The surface this nanobody covers, on a non-specific lipid-transfer protein from Solanum, is mostly helical. It offers a hydrophobic patch where helices meet, with acidic side chains toward one edge, asparagines along another and the N-terminal loop nearby.

The target sequence is: MSLCFVLANADVECTDVISNLFPCQGFLMNGDKSPSVACCSGAQTIAKQFQDSEKPDRESICLCLKNAAINLPIDLKKAAMLPLLCNFTTTIRIDPNVDCTK

The starting nanobody is: EVQLVESGGGLVQPGGSLRLSCAASGFTFGPFLVIGWVRRAPGKGEELVARVLAYDGATSYADSVKGRFTISADISKNTAYLQMNSLRVEDTAVYYCARVLRPLGSRRYLFDYWGQGTLVTVSS

Folding the sequences together gives this model.
């Protein structure tokens, strides 16, 4: 039996997910007009993690982002623009009303 | 100009407790910030023992300290804390707080700023 600790723990940690968005604070919350290269890289990493994950982990990633959208003054229009502005495609959203079971 | 300053280290007996503080200056704790505590024992490599997400207090711990250590952050004070309980001799190390720049996968992290460290000695 493998003791691959990451694989034996199915839970996604929000510290990991949200840390990718650290460079996006200015764009999402503080009035910056466009996302930085570092912000786009972080958003792309989350989108790839989501795409590569099984359903329980996808739901966990979604909940991490939903919780941030509920508790922080995120500009939801700017959040919705990240895939276009950073040249990636995703079904995940940063939205306080998203249904993470879907 | 980014600075992280640790404090609260000292000498303590096995089974004792200490509370470490990490005060930040030159930047504010943004809500997406993750702060980690890393320790380095004499002759050993570095171990990430705890990390905390600033806005909601979500945490993660190394197996070696689960149930004994508690990390927290206070955005209003620009400070992170590590409460260390039930200390053991093997917890003796210099403890650094560090700002996470990004994860590297497999529970590894890239840190861009480190404090000077605070020494914790657990001995009879």

Residues are numbered sequentially along each chain, not by an antibody scheme. All structures and changes in binding described here are computed predictions rather than measurements. Each step mutates the parent, the best design so far, and the mutations are carried forward only if they improve on it.

Step 1 makes R51->Y in the binder's CDR2, where the arginine forms salt bridges with target E13 and D16. Predicted affinity falls. The variant has no reliable pose to inspect, but a neutral tyrosine probably cannot replace a positive charge beside these carboxylates.

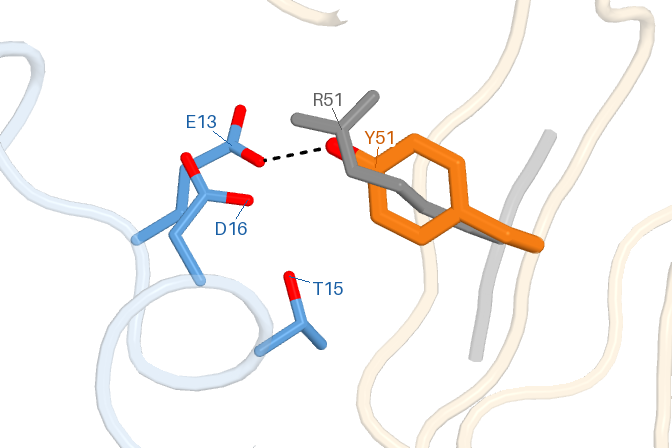
R51->Y beside target E13, T15 and D16, with the old side chain gray, the new one orange and target residues blue. These views use one predicted model apiece and draw its polar contacts as dashes; the text follows the consensus of the predictions, so the two can differ.

Step 2, R107->I, changes a CDR3 arginine that only grazes target V6 and N9. Predicted affinity holds about level. The isoleucine rests against target L7 and A10 and makes a backbone hydrogen bond with A8, while binder F32 loses target L28 and binder S60 loses its bond to E13. These gains and losses may cancel.

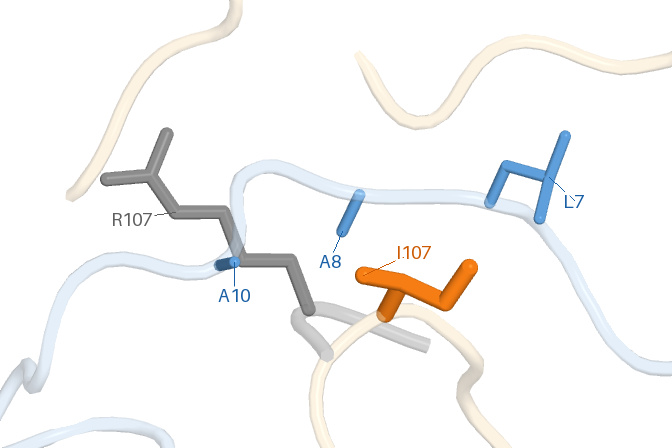
R107->I with target L7, A8 and A10, the old binder overlaid on the new pose.

In step 3, V52->W replaces a CDR2 valine that hardly reaches target T15. The predicted effect is strongly negative, and no dependable pose emerges. The valine may support the loop from a space too small for tryptophan.

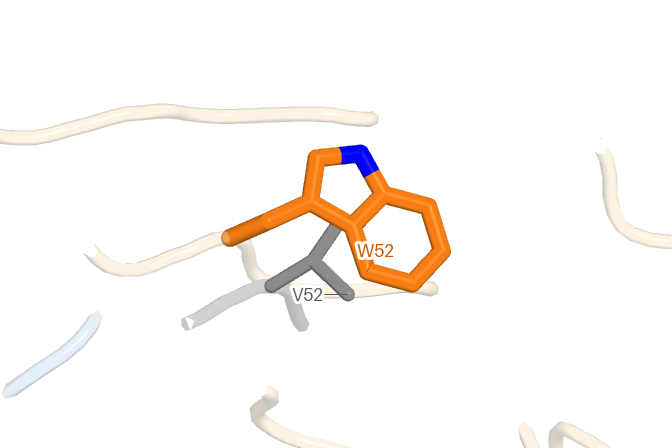
V52->W, with no target residue near enough to draw.

Step 4 tries F32->Q in CDR1. The phenylalanine lies among target I18, L21, F22, Q25, L28, M29, L72 and I74, and its backbone hydrogen-bonds to Q25. Predicted affinity decreases sharply. The variant cannot be placed with confidence, but a polar amide is plausibly a poor match for this largely hydrophobic pocket.

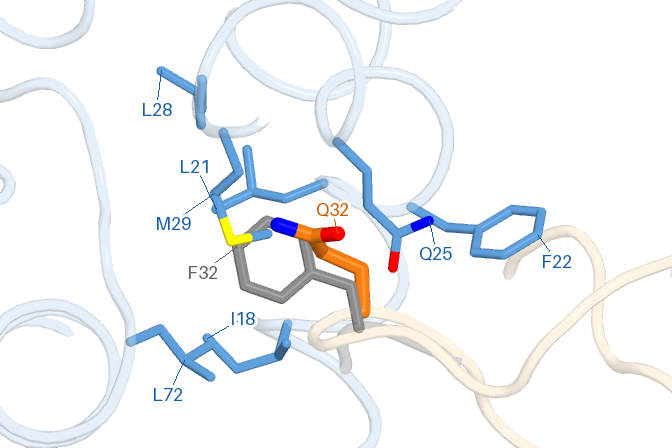
F32->Q overlaid on the parent's pose, among target I18, L21, F22, Q25, L28, M29 and L72.

Step 5 makes L53->F at a CDR2 leucine touching target I18. Predicted affinity is essentially unchanged. The ring keeps I18 and adds T15, but binder Y55 rearranges its hydrogen bonds, and binder D56 and S60 lose theirs to target N67 and E13. The extra packing seems to be offset by disturbed neighbours.

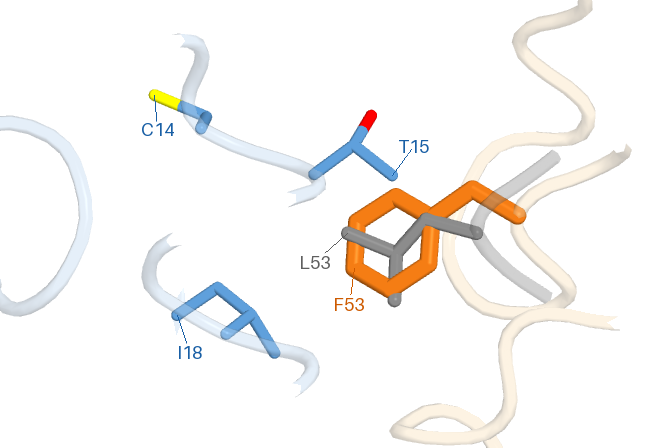
L53->F beside target C14, T15 and I18.

Step 6, V52->A, returns to the binder valine that skims target T15. Predicted affinity decreases, and the pose is uncertain. Since both a larger and a smaller residue do worse, valine may be the size that holds CDR2 in shape.

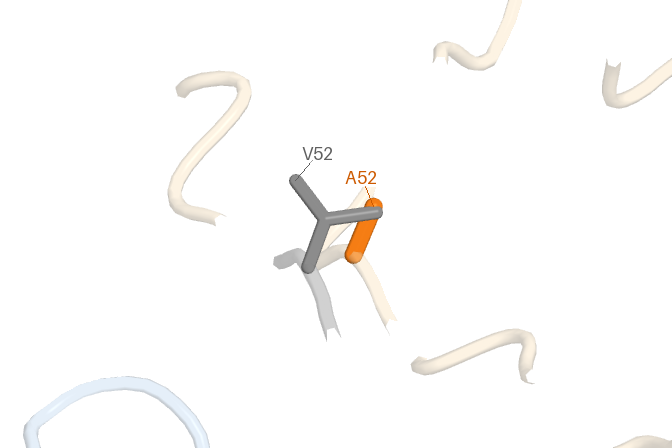
V52->A, with no target residue within drawing range.

Step 7 combines L53->D, Y55->M and A58->H in CDR2. The leucine touches target I18, and the alanine brushes T15. The tyrosine lies against target A68, N71 and L72, hydrogen-bonding to N67 and the A68 backbone. Predicted affinity falls steeply, leaving no trustworthy pose. A charge beside I18 and the loss of the tyrosine are both plausible causes, but the mutations cannot be separated.

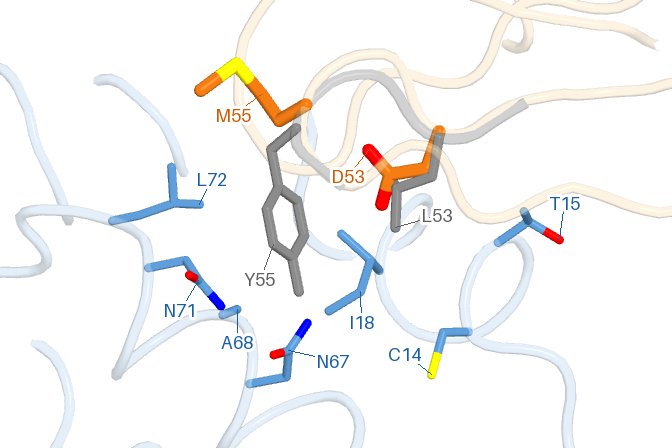
Y55->M and L53->D overlaid on the parent's pose, near target I18, N67, A68, N71 and L72.

Step 8 brings together R51->G, R99->T and P103->L. Binder R51 pairs with target E13 and D16, while in CDR3, R99 lies against target F22 and P103 against S19 and N20. The predicted effect is large and negative, with no reliable placement. Losing the salt bridges would fit step 1, though the CDR3 mutations may also contribute.

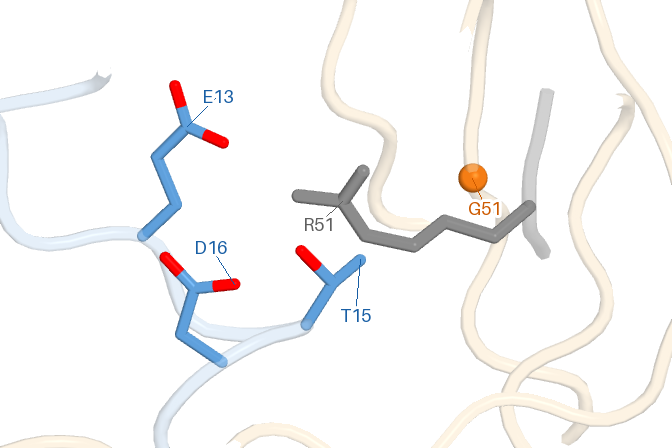
R51->G beside target E13, T15 and D16.

Step 9 makes Y55->T alone, changing the binder tyrosine that contacts target N67, A68, N71 and L72. Predicted affinity falls. The new contacts are uncertain, but threonine is probably too short to supply the ring's packing and reach the same hydrogen-bond partners.

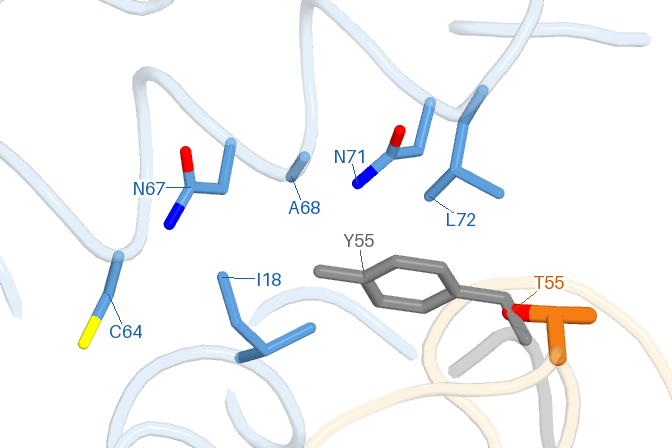
Y55->T near target N67, A68, N71 and L72.

Step 10, still on the starting design, combines G30->Q in CDR1 with D56->N and A58->L in CDR2. The glycine and alanine make only glancing contact with target Q25 and T15 respectively, and the aspartate hydrogen-bonds to N67. Predicted affinity rises, and this variant becomes the parent. Binder Q30 lies against target Q25 and hydrogen-bonds to it, N56 keeps the bond to target N67, and L58 covers target C14 and T15. The pose shifts, parting binder F32 from target L28 and binder V34 from T15. Filling space at the rim may help, although this step credits no single mutation.

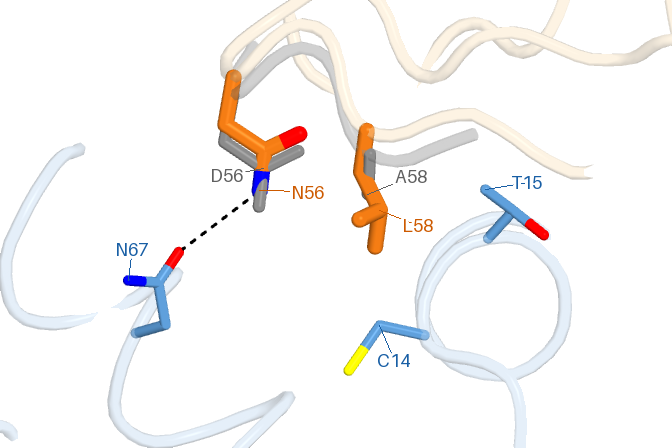
A58->L and D56->N with target C14, T15 and N67.

In step 11, D112->E lengthens a CDR3 side chain that has no stable contact with the target. Predicted affinity increases greatly, and the mutation is kept. The glutamate has no stable contact either, but the pose moves. Binder F32 reaches target A68, binder V34 regains T15, and binder R51 hydrogen-bonds to T15, while binder L53 and P103 lose some packing. The effect appears indirect, and local contacts do not explain it.

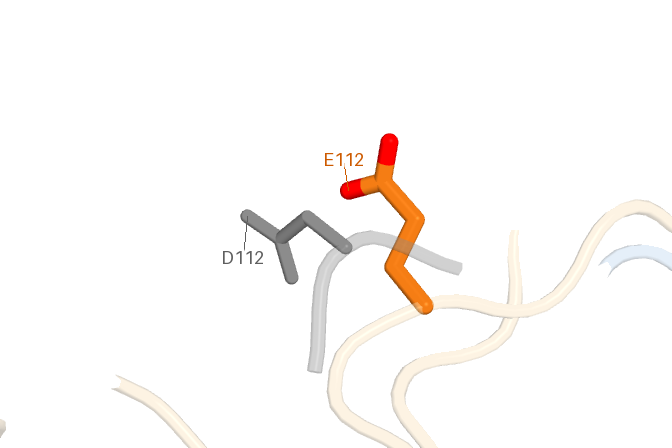
D112->E, with no target residue close enough to show.

Step 12 tries F32->L. In this parent the phenylalanine touches target I18, L21, F22, Q25, M29, A68 and L72. The predicted effect is positive, so leucine is carried forward. It gives up M29 and A68 but keeps the rest, including the backbone bond to Q25, and binder Y109 gains contact with target V6. Leucine may fit the pocket's centre more comfortably than a rigid ring while remaining hydrophobic.

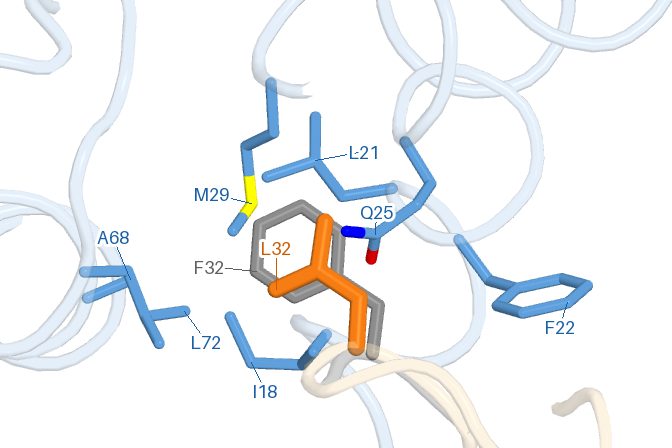
F32->L among target I18, L21, F22, Q25, M29, A68 and L72.

Step 13 makes E112->L at the binder glutamate, which now rests against target M1. Predicted affinity stays about the same, and the parent keeps glutamate. The leucine just brushes target L3, and binder R107 gains a hydrogen bond to the target A8 backbone. A negative charge therefore seems unnecessary here.

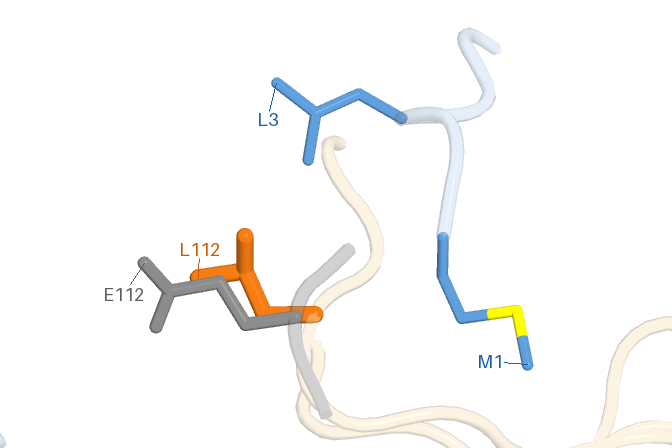
E112->L beside target M1 and L3.

Step 14, G105->P, alters a CDR3 glycine whose backbone hydrogen-bonds to target Q49. Predicted affinity falls sharply. The proline makes no lasting target contact, and despite some gains elsewhere, binder L58 loses target T15 and binder R99 its bond to the S19 backbone. Proline lacks a backbone NH and restricts how the loop bends, either of which could cost the Q49 bond.

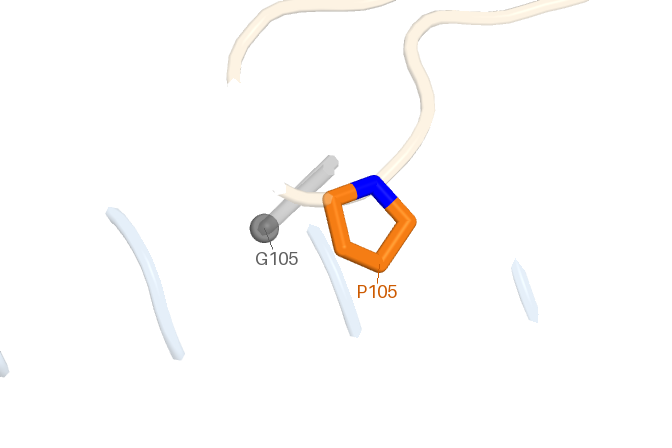
G105->P, the old binder overlaid on the new pose, with no target residue near enough to draw.

Step 15 repeats L53->F on the current parent, where the leucine still touches target I18. The predicted effect is strongly negative. The ring keeps I18, but binder Y55 loses both its packing and its hydrogen bond with target A68. A mutation tolerated in step 5 is costly here, perhaps because the shifted interface leaves less room to adjust.

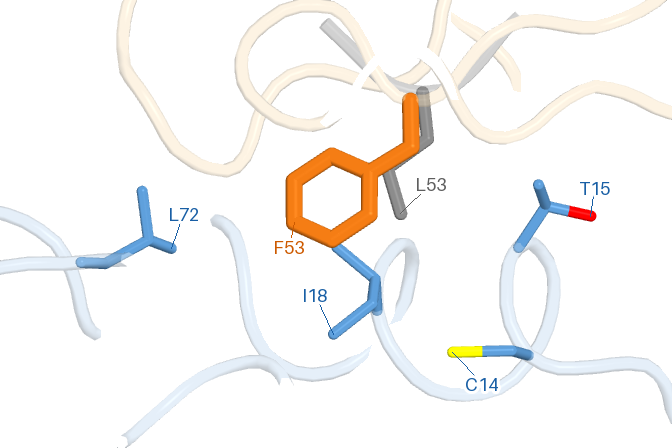
L53->F with target C14, T15, I18 and L72.

Step 16 is the reversion Q30->G, removing a binder glutamine that lies against target Q25 and now hydrogen-bonds to target N30. Predicted affinity scarcely moves, so the parent stands. Glycine only grazes Q25, making the glutamine's contacts look dispensable. This suggests that D56->N, A58->L or both drive the gain in step 10, although the background has since changed.

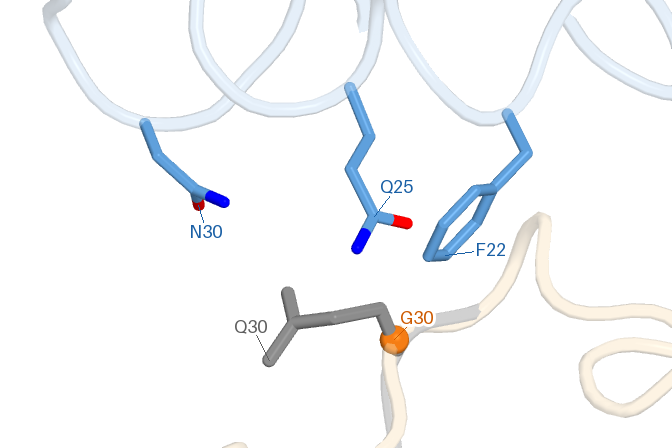
Q30->G near target F22, Q25 and N30.

Step 17 makes L101->R at a CDR3 leucine lying across target S19 and N20. Predicted affinity decreases. Arginine retains only S19, suggesting that a compact nonpolar side chain sits better on this stretch of helix, polar though it is.

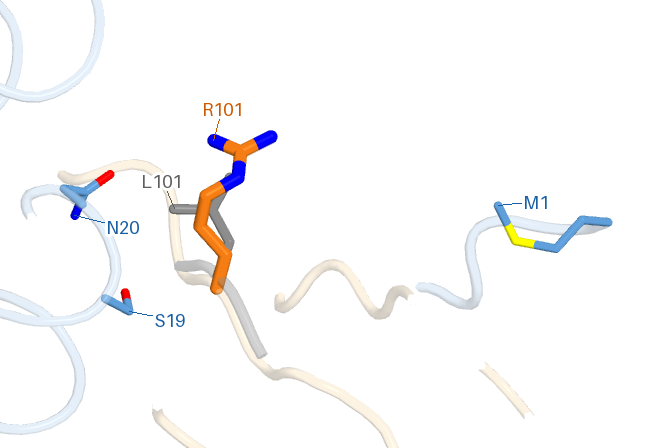
L101->R beside target M1, S19 and N20.

Step 18 combines V34->S in CDR1 with R102->N and R107->D in CDR3. The valine touches target T15 and S19, and binder R107 pairs backbone to backbone with target A8. Binder R102 forms a salt bridge with target D16, touches A8, hydrogen-bonds to the N9 and D11 backbones, and bonds through its own backbone to S19 and N20. Predicted affinity falls a long way. Binder N102 keeps only the bond to N20 and S34 is nearly out of contact, while D107 preserves the backbone pairing. Losing the R102 network is a likely cause, but it is not tested alone.

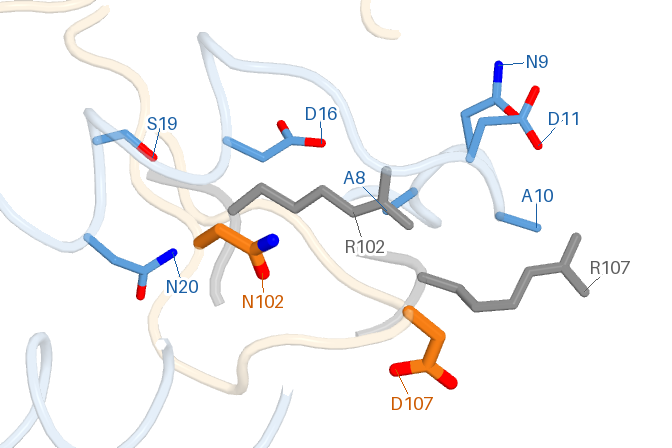
R102->N and R107->D with target A8, N9, D11, D16, S19 and N20.

Step 19 tries L32->V at the binder leucine seated among target I18, L21, F22, Q25 and L72. There is a large decrease in predicted affinity. Valine loses L21, L72 and the backbone bond to Q25. Being hydrophobic is apparently not enough, as the side chain must also reach across the pocket.

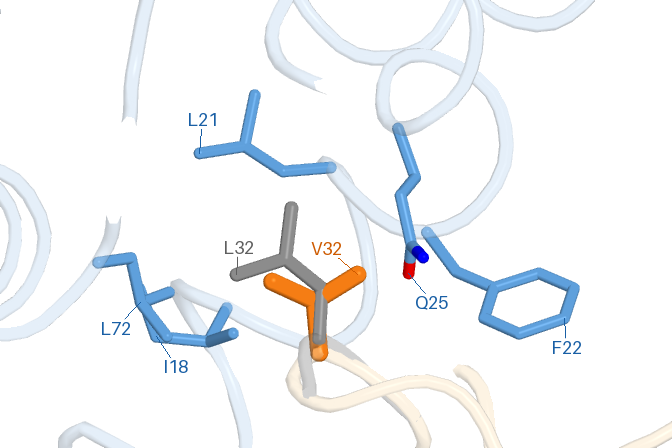
L32->V among target I18, L21, F22, Q25 and L72.

The best design overall comes from step 12. It carries G30->Q, F32->L, D56->N, A58->L and D112->E, with a confidently modelled interface and predicted affinity far above that of the start.

Its sequence is: EVQLVESGGGLVQPGGSLRLSCAASGFTFQPLLVIGWVRRAPGKGEELVARVLAYNGLTSYADSVKGRFTISADISKNTAYLQMNSLRVEDTAVYYCARVLRPLGSRRYLFEYWGQGTLVTVSS

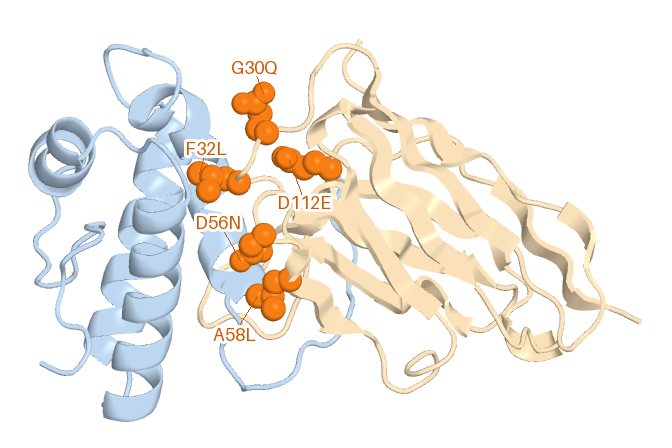
The final complex, with the target pale blue, the binder pale orange and side chains that differ from the start as orange spheres.

Against this target, the predictions favor a hydrophobic residue at binder position 32 that spans the pocket around target I18, L21, F22 and L72. Leucine does best among those tried, phenylalanine serves, and valine or glutamine does poorly. They favor arginine at binder position 51, and probably 102, facing the acidic edge formed by target E13 and D16. Around these, they prefer binder L53 on target I18, binder Y55 against target A68, N71 and L72, and binder L101 across target S19 and N20. Valine at 52 and glycine at 105 appear to preserve the binder's loop shapes.

Binder N56 and L58 are worth keeping together, whereas position 30 accepts glutamine or glycine. At position 112, glutamate is predicted to do much better than aspartate, and leucine about as well as glutamate, for reasons the contacts leave unclear. The predictions argue against removing the positive charges opposite the acidic edge, shortening Y55, placing arginine at 101 or proline at 105, resizing V52, or crowding position 53 in the final interface.